The binder, an antibody Fv, covered a largely helical surface of the UPF0122 protein SAMN03080599_00466 from Acidaminobacter, where numerous acidic side chains lay among glutamines and hydrophobic residues. All structures were computed, and the effect of each substitution was inferred from a model's assessment of the interface rather than measured.

Target sequence: MFDKKIKLGTMFEFYGQLLTEKQQEILEDYCILDLSFGEISEELGISRQAVYDTIKRAEKQLDQYEDKLGMAARFEQREKAIRHLVDGMREIDVKISEEAEASELHERISELIREASDILE

Starting design: VH: EVKLLESGPGLVQPSQTLSLTCTVSGFSLGISRISWVRQPPGKGLEWIAAIGFNGSTEYNSALKSRLSINRDTSKSQVFLKMNSLQTEDTAIYFCTRSWQNRAPAYWGPGTMVTVSS VL: DIQMTQSPPSLSASLGDKVTITCQASQDVSNNLAWYQQKPGKAPRQLIRYASTLQLGTPSRFSGSGSGRDFSFSISNVASEDIASYYCLQSGSLNTFGAGTKLEIK

This is the structural model for those sequences.
């Protein structure tokens, strides 16, 4: 439910522009605006079943794109690896900043943290 | 319920650095684009920066050299820094939520920043 | 680089009038145009997205039209609660607001 909606939102960010305009509108309402099926139904003048069917079909299409392209999986793997490195450098920097004679090392590790964090962007 | 709340220093002096925080709730930063929009008193709206769900950044080209946007997804926070403040940077600063480059759908209430000696 | 030219900068209308505001983009933005209402001291509120799609809660007397470079926003049967500033926003390439239109009631 909540985890599934987050996954759908992630796939929508990677592949949403490949969907039809109607699918994009409904998924934007659902994933970004956080509207309920009932609220989307009322806004668009279609049944709740039609909203559900559209979202389910779009989810299947997005999953097929990810199966073929793997962009979200590769992004997630890269992010995880770099975040692990940044976390490790921050732990080292805390220990360095507790020592009076380590100001140069602190400046250098802070720069590396900035560079790695920029890659995540 | 989706919420965005800006916080900042209120009053700053020229040449200083502005630091603003947008705290979000009711959604994950991992599936949203967050933008900053400002409005000088009595004037129009100006989009200034955005950070995408994947951490990618975009800046208003006229302001880019002075801006930095970043986020901490574990704290549900987006940060905006603006260097070398001038009096014309006095404005209400809003954070907003959208999908990719689409128009902002959710707006925070804004925070006033006054740049004055 | 997309510029938005919004006209007029201000309007004065009587209750019940129809008013029209226009925005012209310097480049084709397809239907990536939204309209916002902003009352004094408040955050903007999105009324219309995709040039013509009304957001939930937007009264039907508001309408939008256009595609490409030329867009219109209309209020039929203007009411006192419509006193506000109105902005267009293009989202085809980054985001650019029009300069705004202040609506006043005579």
């Amino acid at each position: 439910m909540f985890d599934k909606k987050i996954k759908l939102g992630t796939m929508f960010e990677f592949y949403g522009q490949l969907l039809t305009e109607k699918q994009q509108e409904i998924l934007e309402d659902y994933c970004i605006l956080d509207l309920s099926f009932g609220e989307i139904s009322e806004e668009l003048g279609i049944s709740r079943q039609a909203v559900y069917d559209t979202i389910k079909r779009a989810e299947k299409q997005l999953d097929q794109y990810e199966d073929k392209l793997g962009m979200a999986a590769r992004f997630e793997q890269r992010e995880k690896a770099i975040r692990h490195l940044v976390d490790g450098m921050r732990e080292i920097d805390v220990k360095i900043s507790e020592e009076a004679e380590a100001s140069e090392l602190h400046e250098r590790i802070s720069e590396l943290i900035r560079e790695a964090s920029d890659i995540l962007e | 319920e989706v919420k965005l709340l800006e916080s900042g220093p209120g009053l700053v002096q020229p040449s200083q650095t502005l630091s603003l925080t947008c705290t979000v709730s009711g959604f994950s930063l991992g599936i949203s684009r967050i933008s900053w929009v400002r409005q000088p008193p009595g004037k129009g709206l100006e989009w200034i920066a955005a950070i995408g769900f994947n951490g990618s950044t975009e800046y208003n080209s006229a302001l880019k050299s002075r801006l930095s946007i970043n986020r901490d997804t574990s704290k549900s926070q987006v940060f905006l820094k603006m260097n070398s403040l001038q009096t014309e940077d006095t404005a209400i600063y809003f954070c907003t939520r959208s999908w990719q480059n689409r128009a902002p759908a959710y707006w925070g209430p804004g925070t006033m920043v006054t740049v004055s000696s | 680089d997309i510029q938005m030219t919004q006209s007029p900068p201000s309007l004065s209308a009587s209750l019940g009038d129809k008013v029209t505001i226009t925005c012209q983009a310097s480049q084709d933005v397809s239907n990536n145009l939204a309209w916002y209402q902003q009352k004094p001291g408040k955050a903007p509120r999105q009324l219309i997205r995709y040039a013509s799609t009304l957001q939930l809660g937007t009264p039907s007397r508001f309408s939008g039209s256009g595609s490409g470079r030329d867009f219109s926003f209309s209020i039929s049967n203007v009411a006192s609660e419509d006193i506000a500033s109105y902005y267009c926003l293009q989202s085809g390439s980054l985001n650019t607001f029009g300069a705004g239109t202040k609506l006043e009631i005579k």

The heavy (HC) and light (LC) variable domains are each numbered sequentially, not by an antibody numbering scheme. Each step modified the working design, the best one found up to that point.

The first step was HC S56I with LC R49N. HC S56, in CDR-H2, only grazed target E121, while the framework residue LC R49 formed salt bridges with target E25, D29 and E43. The predicted affinity declined. The variant could not be placed reliably on the target. Removing a positive charge from an acidic patch was a plausible cause, although the two substitutions were not separated.

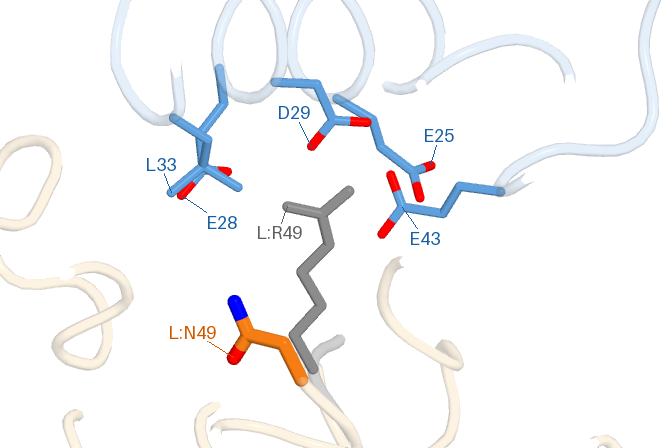
LC R49N near target E25, D29 and E43, with the old side chain gray, the new one orange and target residues blue. Here and below, any dashes link polar atoms that lie close in one sampled model; the text goes by what most predictions agree on, which may be fewer bonds.

HC R102N replaced a CDR-H3 arginine that hydrogen-bonded to target Q24. This binder was expected to bind less avidly than the working design. Its position on the target was uncertain. Asparagine can also donate hydrogen bonds, but it may have been too short to reach Q24.

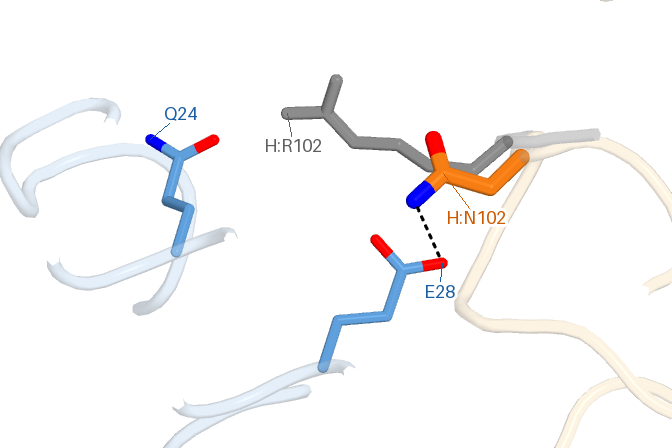
HC R102N with target Q24 and E28.

The next step combined HC N54D, at a CDR-H2 residue resting against target F75, with LC R49S, at the arginine bridging target E25, D29 and E43. The pair was a predicted loss for binding. No dependable complex emerged. Both substitutions made the binder more negative, which probably suited this acidic surface poorly.

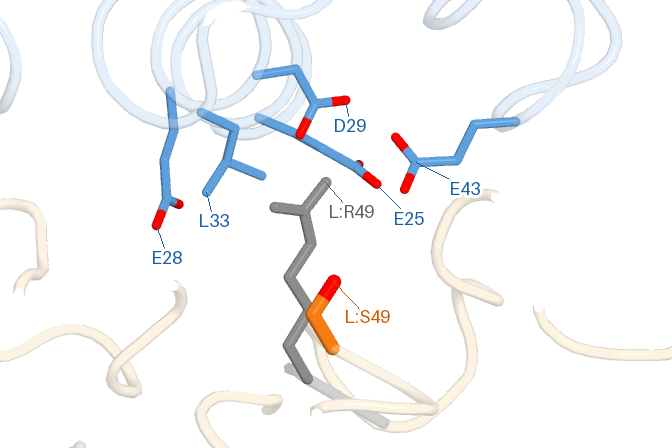
LC R49S with target E25, E28, D29, L33 and E43.

HC R97F altered a CDR-H3 arginine that lay against target I32 and hydrogen-bonded to the backbone of target C31 and I32. With it, modelled binding went down. The binding mode was left unresolved. A phenyl ring could offer hydrophobic contact but no donors for backbone carbonyls, suggesting that the hydrogen bonds mattered.

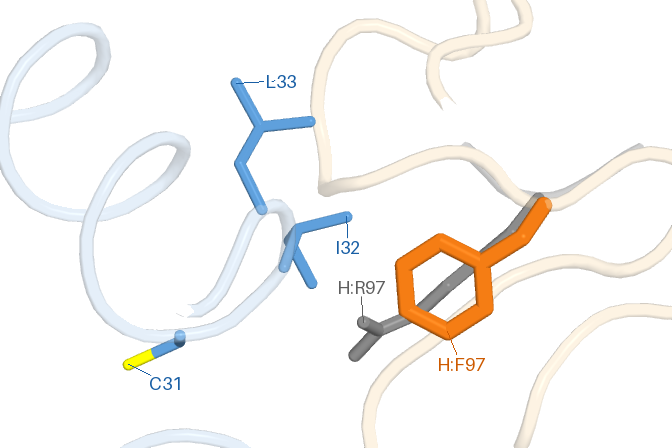
HC R97F overlaid on the earlier design's pose, beside target C31, I32 and L33.

LC Y50K changed a CDR-L2 tyrosine that leaned on target E25 and hydrogen-bonded to target E28. Interaction with the target was predicted to be disfavoured. The model gave no trustworthy placement. Positive charge near these glutamates apparently could not replace the tyrosine's ring and hydroxyl.

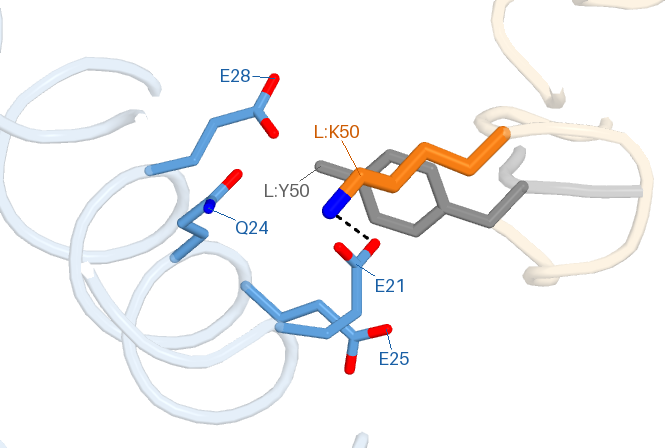
LC Y50K with target E21, Q24, E25 and E28.

LC L94P fell in CDR-L3, at a leucine with no stable contact with the target. The variant was predicted to be a better binder and became the working design. The proline made no stable contact either, so the interface did not explain the gain. Proline restricts the backbone and may have steadied the loop.

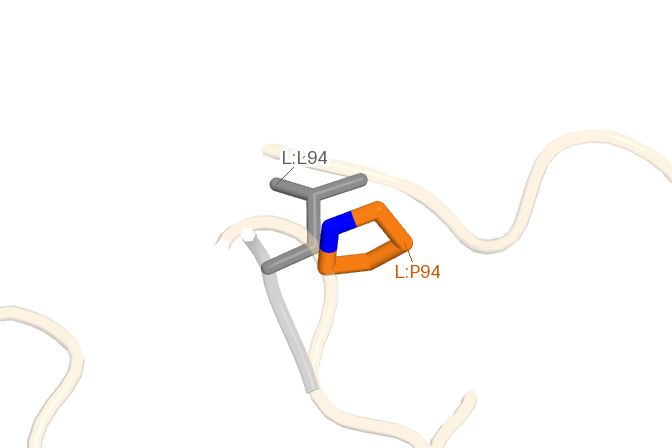
LC L94P, with no target residue near enough to be drawn.

HC I31V was then paired with LC Q55R. HC I31, in CDR-H1, sat against target G9 and T10, and LC Q55, in CDR-L2, brushed target L33 and E43. The computed affinity improved, and both substitutions were carried forward. The valine touched T10 but not G9, the arginine formed a salt bridge with E43, and HC W99 lost its contact with target E13. The new charge pair was an attractive explanation, but this step could not apportion the credit.

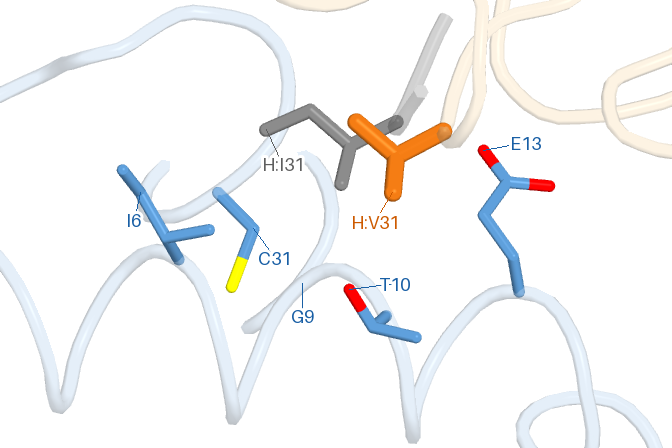
HC I31V with target I6, G9, T10, E13 and C31.

HC R97W with LC Y50N replaced the arginine that held target I32 and its backbone, and the tyrosine that engaged target E25 and E28. This binder was expected to bind far less avidly than the working design. It had no well-defined pose. Tryptophan probably could not reproduce the arginine's hydrogen bonding, and asparagine lacked the tyrosine's reach and ring, so either may have contributed.

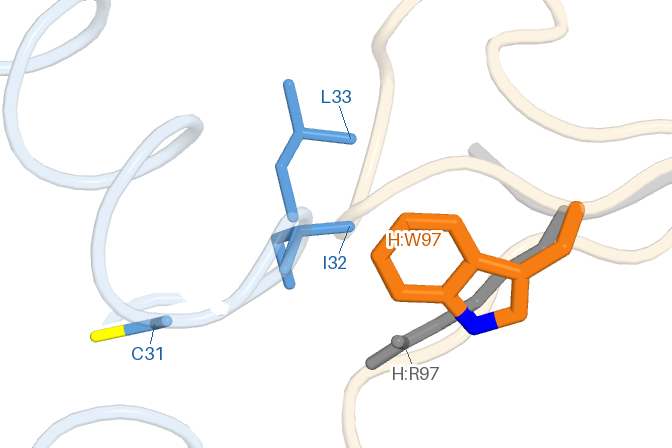
HC R97W superimposed on the earlier design's pose, near target C31, I32 and L33.

HC R97K/S98Y changed the same arginine at target I32, together with the adjacent serine, which only skimmed I32. The result was a large predicted loss for binding. No convincing complex was obtained. Lysine kept the charge without the guanidinium group's spread of donors, but the bulky tyrosine could equally have disturbed CDR-H3.

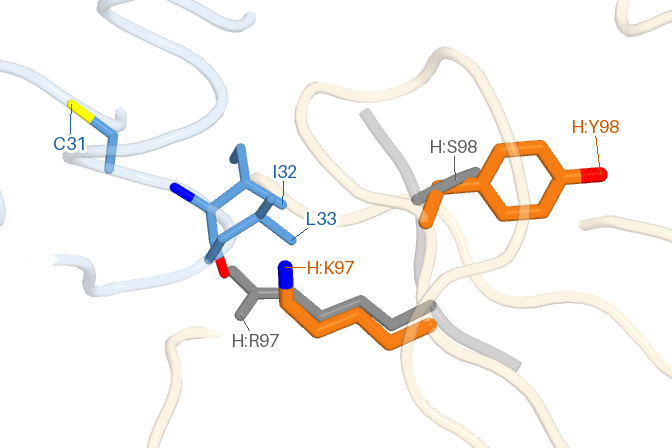
HC R97K/S98Y laid onto the earlier design's pose, with target C31, I32 and L33.

HC Q100N was tested with LC L54R. HC Q100, in CDR-H3, lay against target Q17 and hydrogen-bonded both to it and to the backbone of target E13, whereas LC L54, in CDR-L2, scarcely reached target E43. Modelled binding went down sharply. The asparagine only grazed E13 and Q17, and the arginine remained marginal at E43. HC W99 regained contact with E13, but LC L56 lost a backbone hydrogen bond to E43. Shortening the glutamine by a methylene probably put its partners out of range, though LC L54R may have shared responsibility.

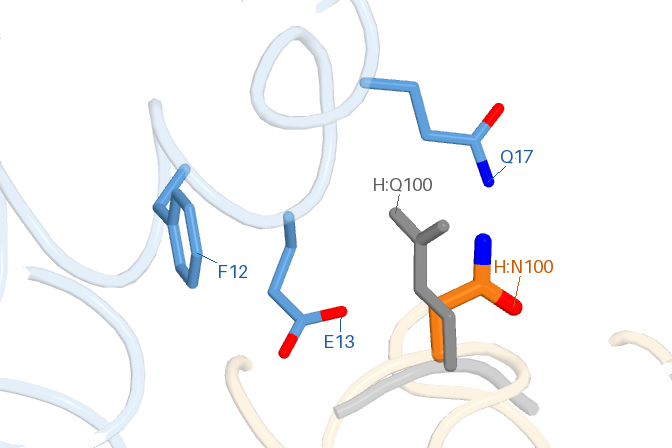
HC Q100N with target F12, E13 and Q17.

HC Y106N replaced a CDR-H3 tyrosine that rested on target L33 and hydrogen-bonded to its backbone. Predicted interaction with the target was essentially unaffected, and the working design was retained. The asparagine made only glancing contact with target I32 and L33, so the tyrosine's interactions appeared dispensable.

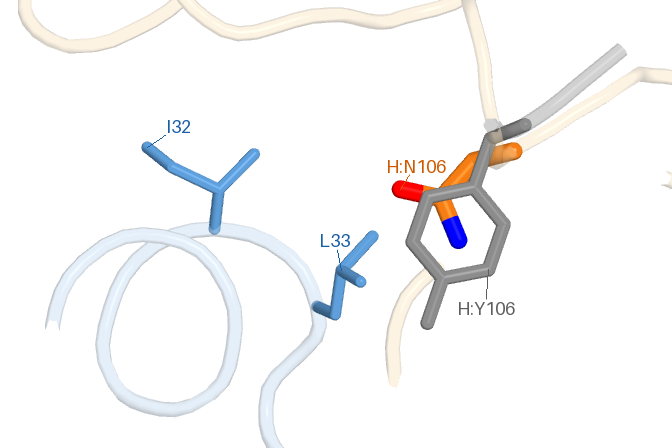
HC Y106N with target I32 and L33.

HC F53S was combined with LC L56Y. HC F53, in CDR-H2, lay against target E13 and F14. LC L56, in CDR-L2, lay along target E39, E42 and E43, with its backbone hydrogen-bonded to E43. The variant was predicted to be a poorer binder. The tyrosine preserved the leucine's contacts, while the serine touched and hydrogen-bonded to E13 but left F14. Elsewhere, LC R55 gained a salt bridge with target D29 and HC Y106 released target L33. The added polar contacts may not have compensated for the lost aromatic packing.

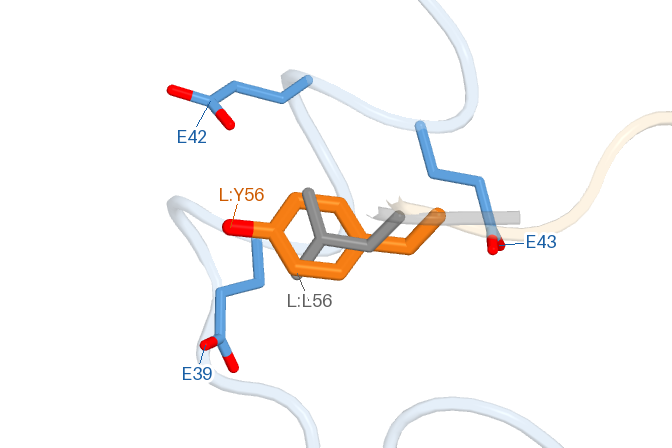
LC L56Y with target E39, E42 and E43.

HC R97S with LC L56D altered the arginine at target I32 and the leucine spanning target E39, E42 and E43. The computed affinity declined steeply. The binder could not be positioned with confidence. Serine was probably too short to reach the I32 backbone, and aspartate would have placed negative charge among glutamates.

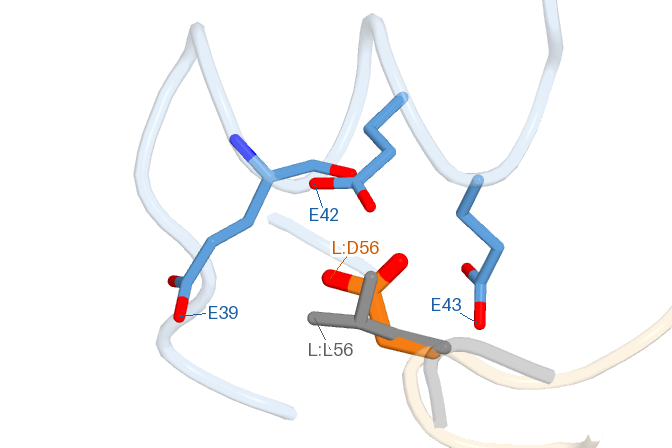
LC L56D overlaid on the earlier design's pose, beside target E39, E42 and E43.

HC F53T changed only the phenylalanine lying against target E13 and F14. This binder was expected to bind less avidly than the working design. The threonine made faint contact with target E13 and F75, and the surrounding interface shifted. HC V31 picked up E13 and F14, and HC R71 hydrogen-bonded to the backbone of target E121, while HC N54 lost F75 and HC Y106 lost target L33. As with serine, a small polar side chain seemed unable to replace the ring against F14.

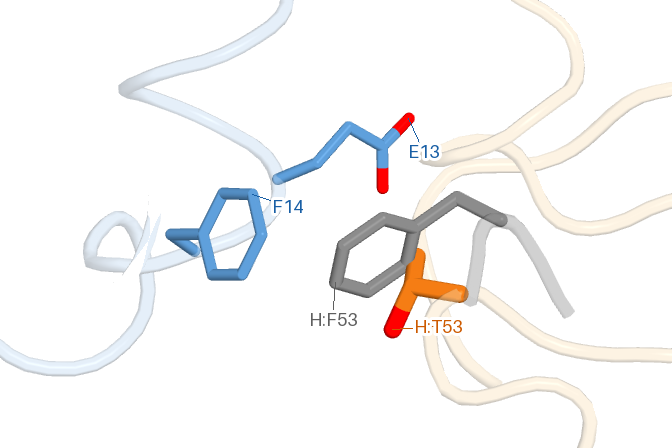
HC F53T with target E13 and F14.

HC W99V was paired with LC R49F. HC W99, in CDR-H3, nestled among target F12, G16, Q24, E28 and I32, and LC R49 by then formed salt bridges with target E28, D29 and E43. The pair was a large predicted loss for binding. No reliable arrangement was found. Valine was unlikely to fill the indole's space and phenylalanine could not pair with carboxylates, but their separate costs were unknown.

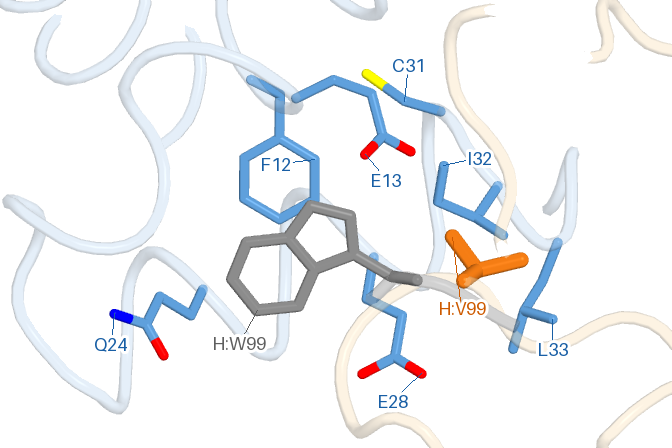
HC W99V superimposed on the earlier design's pose, with target F12, E13, Q24, E28, C31, I32 and L33.

LC R55K exchanged the arginine that formed a salt bridge with target E43 for another basic residue. Modelled binding went down. The lysine merely brushed target L33 and E43, while HC W99 gained contact with target Q17. Since the charge was conserved, the bridge probably depended on arginine's longer reach and planar guanidinium group.

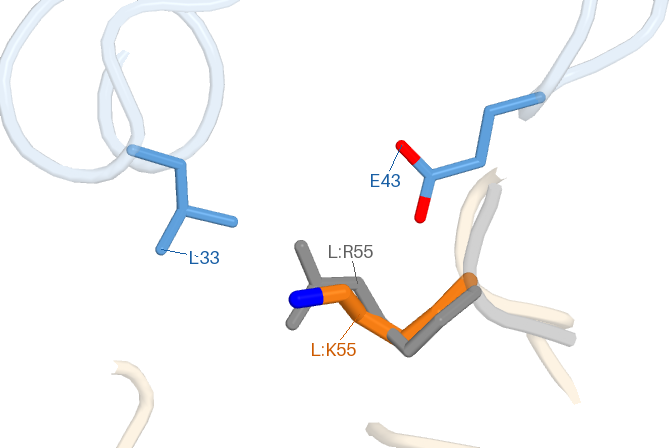
LC R55K with target L33 and E43.

HC S32G removed the side chain of a CDR-H1 serine that had only slight contact with target E13. Interaction with the target was predicted to be strongly favoured, and the variant became the working design. The glycine backbone hydrogen-bonded to E13. HC Q100 gained a hydrogen bond to the E13 side chain while giving up its packing against target Q17, and LC R49 recovered its salt bridge with target E25. Glycine's small size and flexibility may have let the loop settle closer to E13.

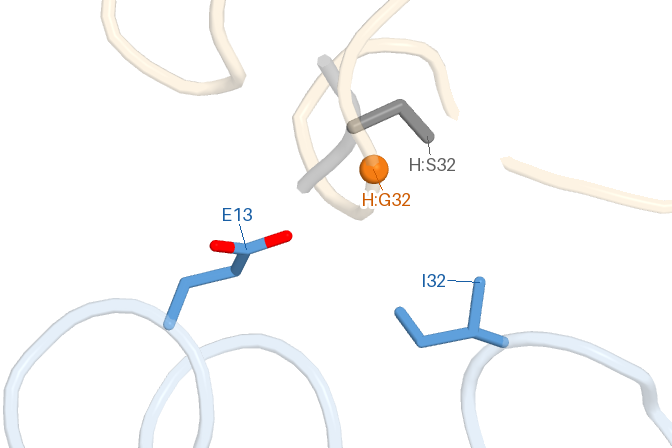
HC S32G with target E13 and I32.

The best design overall carried HC I31V/S32G and LC Q55R/L94P. It was predicted to bind far better than the starting design, with a confidently modelled interface.

Final design: VH: EVKLLESGPGLVQPSQTLSLTCTVSGFSLGVGRISWVRQPPGKGLEWIAAIGFNGSTEYNSALKSRLSINRDTSKSQVFLKMNSLQTEDTAIYFCTRSWQNRAPAYWGPGTMVTVSS VL: DIQMTQSPPSLSASLGDKVTITCQASQDVSNNLAWYQQKPGKAPRQLIRYASTLRLGTPSRFSGSGSGRDFSFSISNVASEDIASYYCLQSGSPNTFGAGTKLEIK

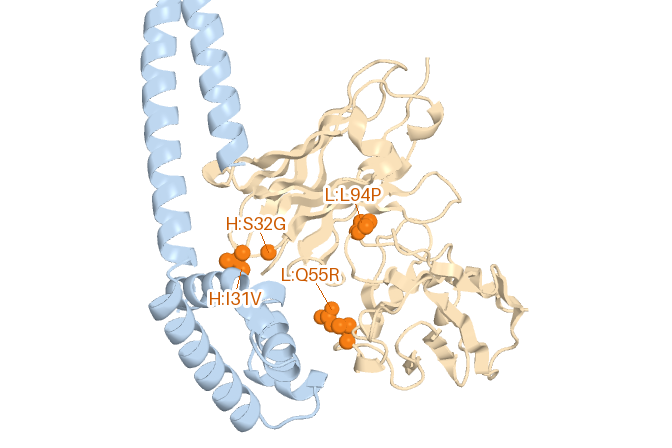
The final complex, with the target pale blue, the binder pale orange and side chains that differ from the start as orange spheres.

Against this target, the predictions favoured arginines facing the acidic patch of E25, E28, D29 and E43, at LC 55 and probably LC 49, alongside a tyrosine at LC 50. In CDR-H3 they favoured long hydrogen-bond donors: HC R97 for the backbone of target I32, HC R102 for target Q17 and Q24, and probably HC Q100 for target E13 and Q17. Aromatic bulk suited HC 53, against target F14, and apparently HC 99, between target F12 and I32. The evidence for LC R49, HC W99 and HC Q100 came only from paired substitutions. Glycine was preferred at HC 32, where its backbone met target E13, and proline at LC 94, outside the interface, whereas HC 106 tolerated asparagine.

The predictions argued against shortening the long donors, placing small polar residues at HC 53 and, less directly, adding acidic residues. Positive charge alone was not sufficient, since lysine lowered predicted binding at both LC 50 and LC 55.